# Reading an antibody interface on a bacterial transcriptional regulator

A glutamine sits in a loop among the target's helices, and both chains of the starting antibody Fv converge on it. The target is the anaerobic benzoate catabolism transcriptional regulator from Pasteurellaceae.

Target sequence: MSILVPFKKWNKENGVKDKVEINKQVGASIAKYRKALGLSQAKVAEILGLSNDAISRMERGKIGLNVERLCEFATLFQCRVSDLITDSSLQPSDQIYQLDRLLNQLDDMERKKLILLIEKMIEWKN

Starting Fv: VH: EVQLVQSGAEVKKPGSSVKVSCKASGYTFSKYGISWVRQAPGQGLEWMGEISLKKDSIYYAQKFQGRVTITADESTSTAYMELSSLRSEDTAVYYCARNGDMMVVPLYWGQGTLVTVSS VL: NFMLTQPHSVSESPGKTVTISCTRSSGSILALQIQWYQQRPGSAPTTVIYRNDKRLSGVPDRFSGSIDSSSNSASLTISGLKTEDEADYYCQSFDPFAEVNVFGGGTKLTVL

A model of the two together, with the target as the first chain:
């Protein structure tokens, strides 16, 4: 009997999405911005020094993005990192969960900069 | 045709405030951001901040944080930039500019508003 | 976080071709989308090039933009140079880490 069942039930009841849903939402936002620029996945892969498969998996939400990677996309698209995150979700609990995951991938300086991007996960972060 | 028409030139005393208006036409006002950029005499362009109506968010360059206030009135399609505690080095031409589609970079510029701060 | 460096001035004769460079100080120019603005004396800036190589509506096709990874720079090229092209030219991009629009220092083009 898994003790994880109550946690997943709690997240569903509180509108918190698991990491697969967050990755899919961010990936969809990246695809949206890429298409708006008229860029192919292959061209983005060339510019960022990534494989075509990596871009496809990122856009489909099959792999998560760290803040360094998000900044590279934001630079390429000439948008803010927060635009990539918030365009994929309107729910505050999703934003808090996304922020917690991103902060766990950062060093101290990167965390401070991300936190200054106006997120509501202060209580989540300890 | 995208047009941004700014308010007229102003002469201000040090310590006072100035509020520059930027009336937009030729596009759906709420879909695009408006940036504010200034240019001191004989100098280059300096970004001050942006209002993103689509994201309902306001962004300020760190240099101006605490002195600049950017607002907008959707009913009149007008953006505003107010700069407080004016100093002589704030003498500049102030531009509004509409950002590109889904971008935060200026594409369509207003005519500029000269603000002179007499010392 | 990065700077865009332009030459202070360039000059060339009418009918010739001029290239104005814009060099990124740190990080790859390939990761940016570069804008170019023209500012004639006493006038507001106007956008000539956006997203590296796209001309804004009404800009003559003798204006073109390009990126060179080996020199880590962007370039504005003006062919068939005319006296009305005499202006200050600024390159620009956005830094999403610092959340600021970065302008080059500007290049004064003189048409002799």
């Amino acid at each position: 009997m898994s003790i994880l069942v109550p946690f997943k039930k709690w997240n569903k009841e509180n509108g918190v999405k698991d990491k697969v849903e967050i990755n899919k939402q961010v990936g969809a936002s990246i695809a949206k911005y890429r298409k708006a620029l008229g860029l192919s996945q292959a061209k983005v892969a060339e510019i960022l020094g990534l494989s075509n498969d990596a871009i496809s998996r990122m856009e489909r939400g099959k792999i998560g993005l760290n803040v360094e990677r998000l900044c590279e996309f934001a630079t390429l698209f000439q948008c803010r990192v927060s635009d990539l995150i918030t365009d994929s979700s309107l729910q505050p609990s999703d934003q808090i969960y996304q922020l917690d995951r991103l902060l766990n991938q950062l060093d101290d300086m990167e965390r401070k900069k991300l936190i200054l991007l106006i997120e509501k996960m202060i209580e989540w972060k300890n | 045709e995208v047009q941004l028409v700014q308010s007229g030139a102003e002469v201000k005393k040090p310590g006072s405030s100035v509020k520059v208006s930027c009336k937009a036409s030729g596009y759906t006002f709420s879909k695009y951001g408006i940036s504010w950029v200034r240019q001191a005499p004989g100098q280059g362009l300096e970004w001050m901040g942006e209002i993103s109506l689509k994201k309902d968010s306001i962004y300020y360059a760190q240099k101006f944080q605490g002195r600049v206030t950017i607002t907008a009135d959707e009913s009149t399609s007008t953006a505003y930039m107010e700069l407080s505690s004016l100093r002589s080095e704030d003498t500049a031409v102030y531009y509004c500019a509409r950002n590109g589609d889904m971008m935060v970079v200026p594409l369509y510029w207003g005519q500029g508003t000269l603000v002179t701060v007499s010392s | 976080n990065f700077m865009l460096t332009q030459p202070h001035s360039v000059s060339e004769s009418p009918g010739k071709t001029v290239t104005i460079s814009c060099t990124r100080s740190s990080g790859s120019i390939l990761a940016l989308q570069i804008q170019w603005y023209q500012q004639r004396p006493g006038s507001a800036p106007t956008t000539v090039i956006y997203r590296n190589d796209k001309r804004l509506s009404g800009v003559p096709d003798r204006f073109s933009g390009s990126i060179d990874s080996s020199s880590n720079s962007a370039s504005l090229t003006i062919s068939g140079l005319k006296t009305e092209d005499e202006a200050d030219y600024y390159c620009q991009s956005f830094d999403p880490f610092a959340e600021v629009n970065v302008f080059g220092g500007g290049t004064k083009l003189t048409v002799l």

Numbering runs sequentially along each chain. Binder residues are marked heavy or light, and all others belong to the target. The glutamine is Gln78, and nearby Arg80 forms a salt bridge with heavy Glu50. Every structure here is computed rather than measured, as is every verdict on whether binding rises, falls or holds. Each variant is compared with the baseline, the best design so far.

## 1. Light Glu99Asp

What happens when light Glu99Asp shortens an acidic side chain in CDR-L3? The variant scores above the baseline and replaces it. Glutamate only grazes Arg80, whereas aspartate forms a salt bridge with it in a shifted pose. The charge is unchanged, so the gain probably comes from where the carboxylate sits.

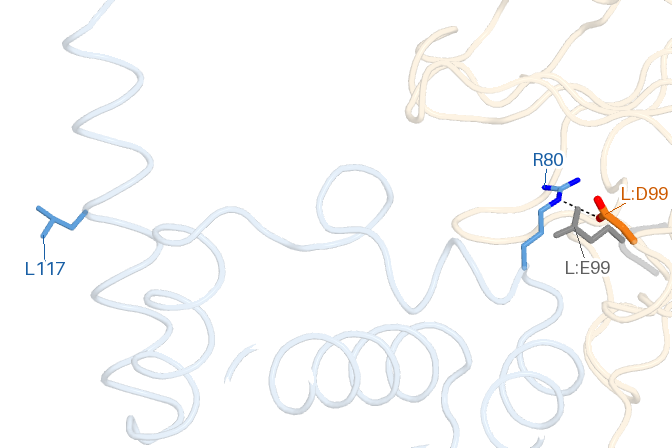
Light Glu99Asp near Arg80 and Leu117, with the old side chain gray, the new one orange and target residues blue. These views use one predicted model apiece and draw its polar contacts as dashes; the discussion ignores those that don't recur across predictions.

## 2. Heavy Met102Trp

How does CDR-H3 respond to a double ring, with heavy Met102Trp? This variant scores below the baseline. Methionine lies against Lys32, Tyr33 and Ala36 on a target helix, and tryptophan keeps only the latter two. The pose moves, and heavy Val104 leaves Cys79. The rigid indole may be too bulky for this patch.

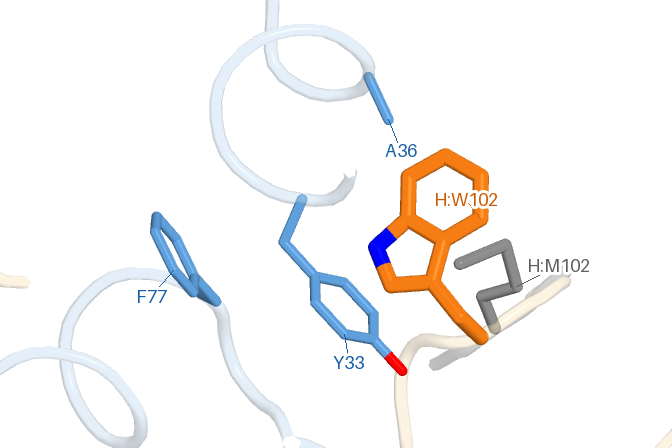
Heavy Met102Trp near Tyr33, Ala36 and Phe77, with the old binder laid onto the new pose.

## 3. Heavy Met102Phe and light Leu30Trp

What about heavy Met102Phe, paired with light Leu30Trp in CDR-L1? The pair scores above the baseline, and both substitutions are carried forward. Phenylalanine keeps Lys32, Tyr33 and Ala36, while tryptophan rests against Glu46 and Ile47, where leucine merely brushed Ile47. As the pose adjusts, light Asp99 packs against Arg80 and light Ser93 loses its hydrogen bond to Gln78. The indole's broader surface is a plausible cause of the gain, but neither substitution is tested alone.

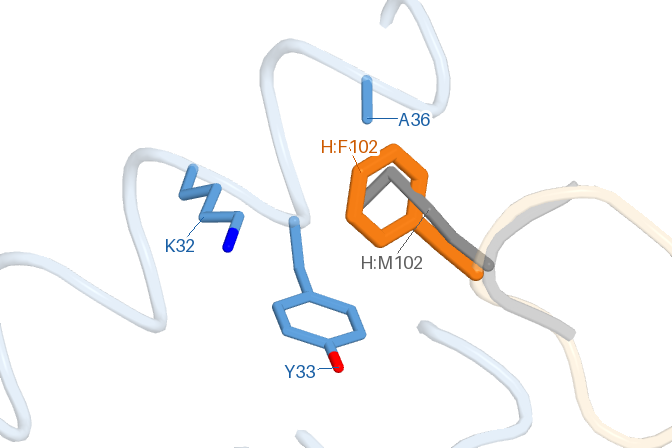
Heavy Met102Phe near Lys32, Tyr33 and Ala36, with the old binder laid onto the new pose.

## 4. Heavy Tyr59Val

What follows when heavy Tyr59Val trades a CDR-H2 ring for a short, branched side chain? The result scores below the baseline. Both residues contact Arg80, and heavy Glu50 even gains packing there in the shifted pose, so the contacts do not explain the drop. An aromatic face may suit arginine's flat, charged group better than valine does.

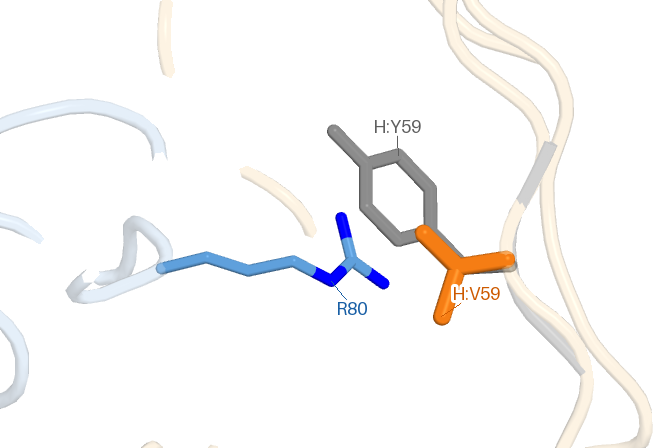
Heavy Tyr59Val beside Arg80, with the old binder laid onto the new pose.

## 5. Heavy Met103Lys

Methionine and lysine are both long and flexible, so how does heavy Met103Lys fare in CDR-H3? It scores far below the baseline. Methionine nestles against Leu37 and Gln78, but the lysine variant cannot be placed reliably on the target, leaving its contacts unknown. One possible reason is the cost of stripping water from a charge at a site suited to nonpolar packing.

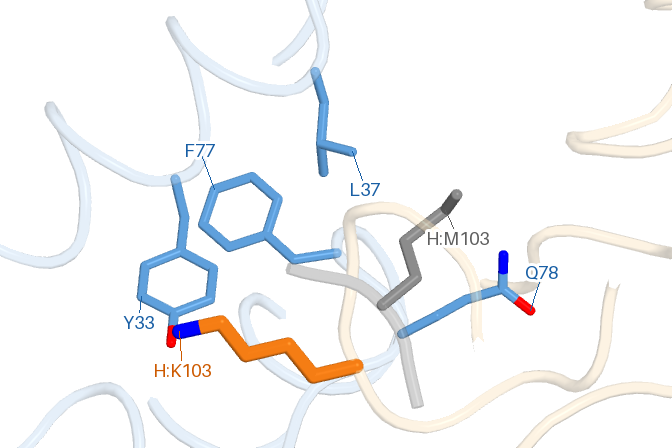
Heavy Met103Lys near Tyr33, Leu37, Phe77 and Gln78, with the variant laid onto the earlier design's pose.

## 6. Heavy Val105Ala and light Trp30Gly

What if heavy Val105Ala and light Trp30Gly trim CDR-H3 and CDR-L1 together? The trimmed variant scores below the baseline. Valine's contact with Gln78 disappears, as do tryptophan's with Glu46 and Ile47. In the altered pose, heavy Met103 leaves Leu37 and Gln78, and heavy Val104 loses its backbone hydrogen bond to Gln78.

New hydrogen bonds link light Gln33 to Leu76, and light Ser93 and light Phe94 to Gln78, but apparently do not compensate. The loss cannot be assigned to either substitution alone.

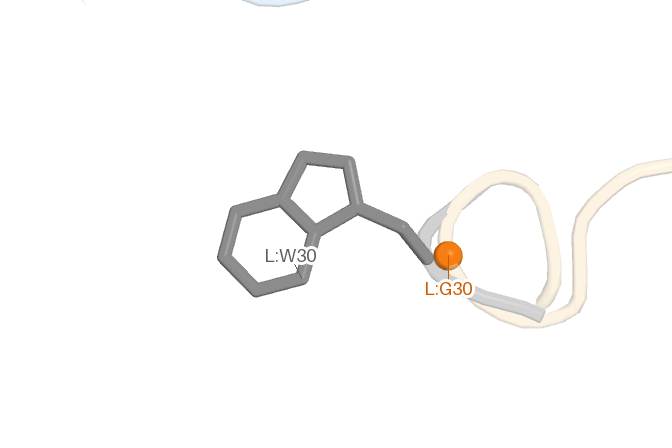
Light Trp30Gly, with the old binder laid onto the new pose and no target residue close enough to draw.

## 7. Light Phe97Val

Where does light Phe97Val, a smaller hydrophobic residue in CDR-L3, leave the design? It scores above the baseline and is kept. Phenylalanine, which lay against Cys71 in the starting design, by now only skims Leu117 and Lys120. Valine restores the Cys71 contact in a shifted pose, although packing is lost between heavy Val104 and Cys79 and between light Asp99 and Arg80. The compact side chain seems to fit this helix more readily.

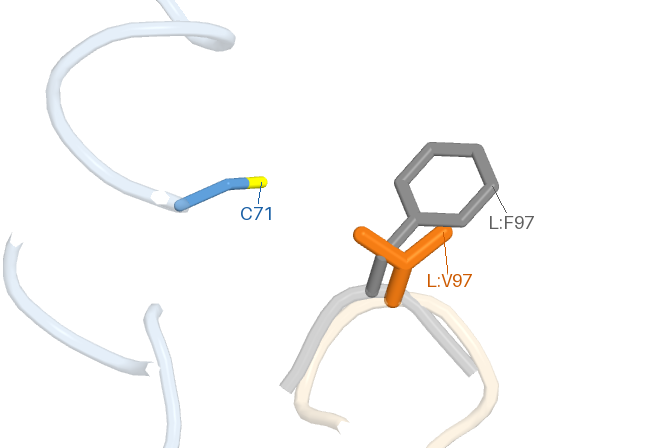
Light Phe97Val beside Cys71, with the old binder laid onto the new pose.

## 8. Light Pro96Ala

Next door, what comes of freeing the backbone with light Pro96Ala? The variant scores about level with the baseline, so proline stays. Alanine preserves the packing against Ala74 and Thr75 and adds a backbone hydrogen bond to Thr75. With the pose shifted, heavy Val104 regains Cys79 while light Gln33 leaves Leu76. These changes may roughly cancel.

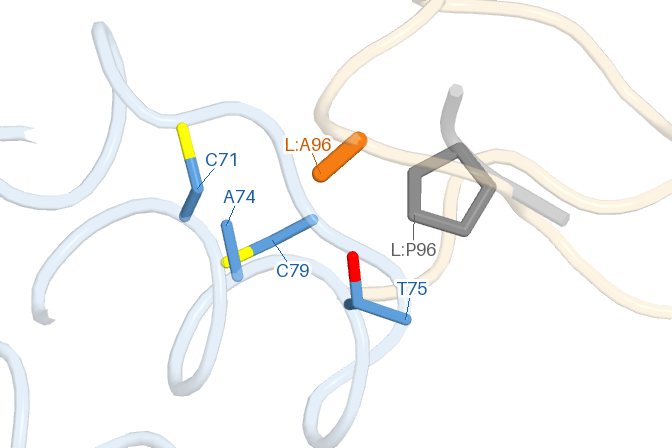
Light Pro96Ala among Cys71, Ala74, Thr75 and Cys79.

## 9. Heavy Phe102His

How does a smaller, more polar ring do, with heavy Phe102His? It scores about the same as the baseline, and phenylalanine remains. Histidine holds Tyr33 and Ala36 but not Lys32, while heavy Val104 recovers Cys79. Tryptophan also gave up Lys32, so that loss alone is unlikely to explain its poorer showing.

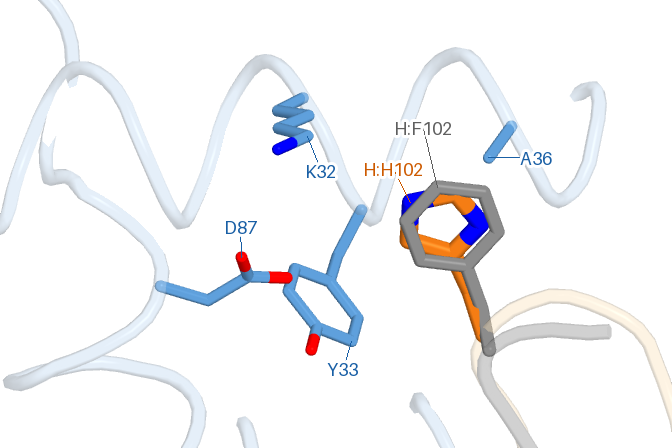
Heavy Phe102His near Lys32, Tyr33, Ala36 and Asp87.

## 10. Light Ala31Gly

What is the effect of removing a methyl group from CDR-L1, with light Ala31Gly? The variant scores above the baseline and takes its place. Alanine and glycine alike make only glancing contact with Ile47, Thr75 and Leu76. The differences lie elsewhere: the pose shifts, light Trp30 gains a hydrogen bond to the Ile47 backbone, and heavy Val104 returns to Cys79. Glycine's small size or flexibility may let its neighbour settle.

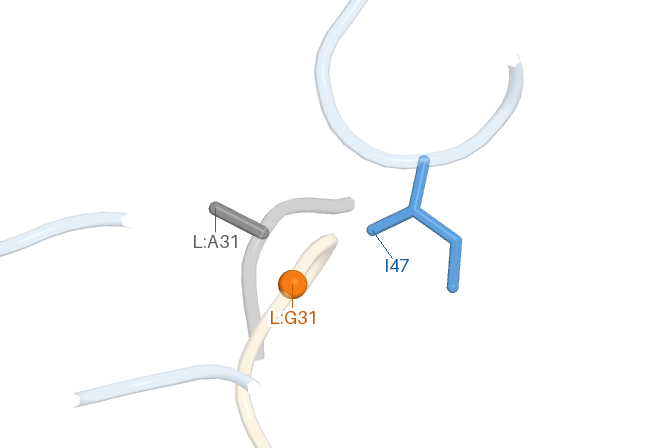
Light Ala31Gly beside Ile47.

## 11. Heavy Lys54Tyr

What if heavy Lys54Tyr exchanges a CDR-H2 charge for an aromatic ring? This substitution scores below the baseline. Lysine lightly touches Asp94 and Tyr97, while tyrosine finds no lasting partner. Such faint contacts explain little, though a longer-range attraction to Asp94 may be lost.

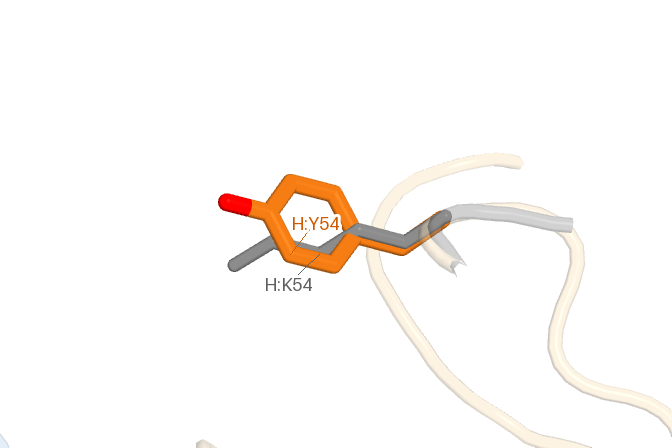
Heavy Lys54Tyr, with the old binder laid onto the new pose and no target residue close enough to draw.

## 12. Heavy Ser30Tyr and heavy Val105Leu

How do two enlargements fare, heavy Ser30Tyr in CDR-H1 and heavy Val105Leu in CDR-H3? Together they score far below the baseline. Neither serine nor tyrosine steadily engages the target, and leucine loses valine's contact with Gln78. Heavy Phe102 leaves Lys32, heavy Val104 leaves Cys79, and light Trp30 loses its hydrogen bond to Ile47.

The light-chain hydrogen bonds gained in variant 6 reappear. Both variants replace heavy Val105, which suggests that valine's shape matters here, though neither isolates it.

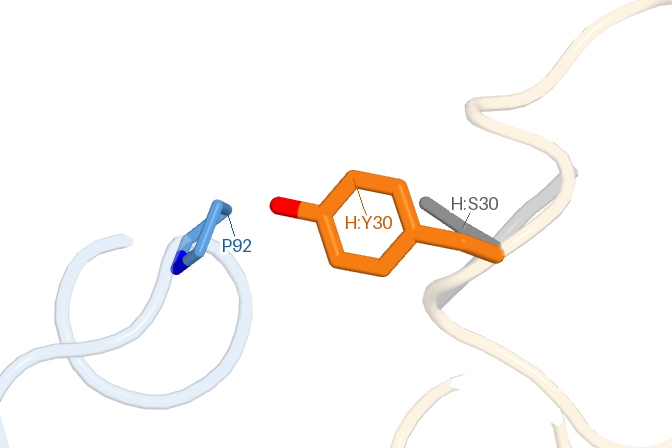
Heavy Ser30Tyr near Pro92, with the old binder laid onto the new pose.

## 13. Light Trp30Glu

What does an acid do in CDR-L1, with light Trp30Glu? It scores below the baseline. Tryptophan both packs against Ile47 and hydrogen-bonds to its backbone, whereas glutamate only brushes Ile47 and Leu76. In the new pose, heavy Phe102 trades Lys32 for Leu37, heavy Val104 leaves Cys79, and light Gln33 leaves Leu76. Glutamate offers neither a broad nonpolar face nor a side-chain hydrogen-bond donor, which probably accounts for the drop.

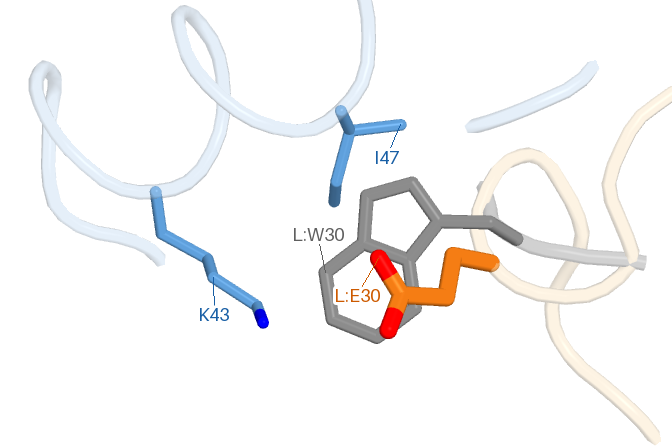
Light Trp30Glu near Lys43 and Ile47, with the old binder laid onto the new pose.

## 14. Heavy Ser30His

What happens when CDR-H1 alone changes, with heavy Ser30His? The variant scores roughly even with the baseline and is not adopted. Serine has no stable contact, and histidine only just reaches Arg101, as might be expected at the rim of an interface.

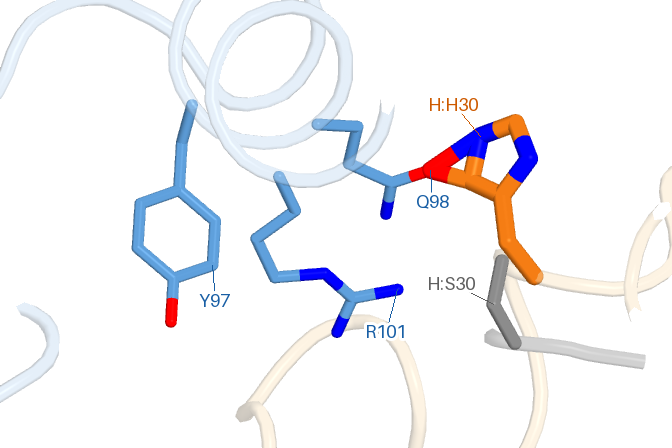
Heavy Ser30His near Tyr97, Gln98 and Arg101.

## 15. Heavy Ser30Met

And how does a flexible, nonpolar residue do there, with heavy Ser30Met? It too scores on a par with the baseline, so serine stays. Like serine, methionine finds no steady partner. Heavy Lys55 no longer sits close to the like charge of Arg80, but this brings no evident benefit.

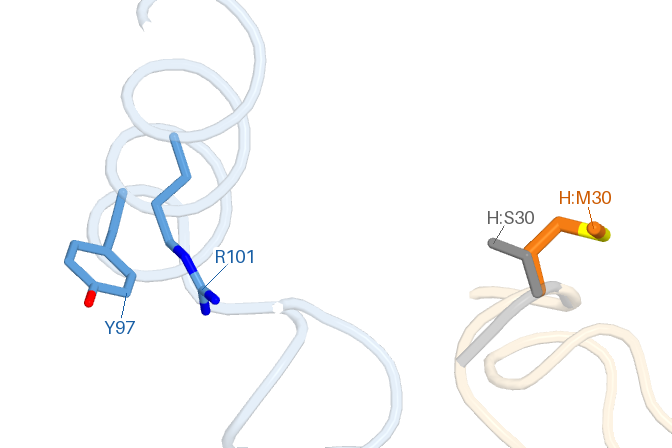
Heavy Ser30Met near Tyr97 and Arg101.

## What this target wants from a binder

The best design is variant 10, which carries heavy Met102Phe, light Leu30Trp, light Ala31Gly, light Phe97Val and light Glu99Asp. It scores far above the start in predicted binding, and its interface is modelled with confidence.

Final Fv: VH: EVQLVQSGAEVKKPGSSVKVSCKASGYTFSKYGISWVRQAPGQGLEWMGEISLKKDSIYYAQKFQGRVTITADESTSTAYMELSSLRSEDTAVYYCARNGDFMVVPLYWGQGTLVTVSS VL: NFMLTQPHSVSESPGKTVTISCTRSSGSIWGLQIQWYQQRPGSAPTTVIYRNDKRLSGVPDRFSGSIDSSSNSASLTISGLKTEDEADYYCQSFDPVADVNVFGGGTKLTVL

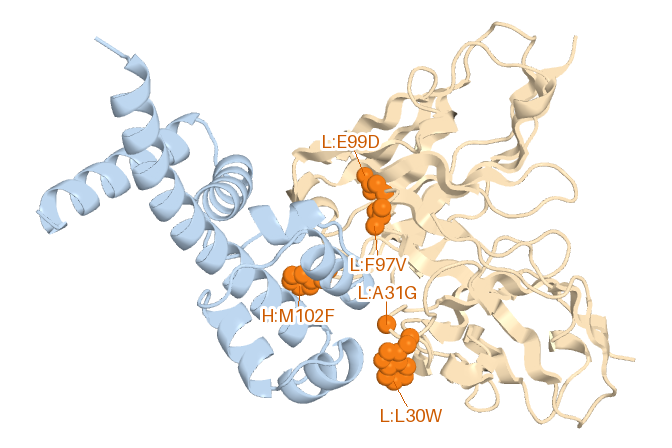
The whole final complex, with the target pale blue, the binder pale orange and side chains that differ from the start as orange spheres.

The predictions favor a binder that surrounds the loop from Gln78 to Arg80. Heavy Met103, heavy Val104, heavy Val105 and light Phe94 supply nonpolar packing, while light Gln35 and the heavy Val104 backbone hydrogen-bond to Gln78. Arg80 is met by two acids, heavy Glu50 and the shorter light Asp99, and by the ring of heavy Tyr59.

On the surrounding helices, they favor a medium-sized residue such as phenylalanine or histidine at heavy 102, tryptophan at light 30 against Ile47 with glycine beside it, and a compact valine at light 97 against Cys71. Light 96 accepts proline or alanine, and heavy 30 accepts serine, histidine or methionine.

They weigh most strongly against lysine at heavy 103 and the pairing of heavy Ser30Tyr with heavy Val105Leu. They also disfavor tryptophan at heavy 102, valine at heavy 59, tyrosine at heavy 54, glutamate at light 30, and trimming heavy 105 and light 30 together.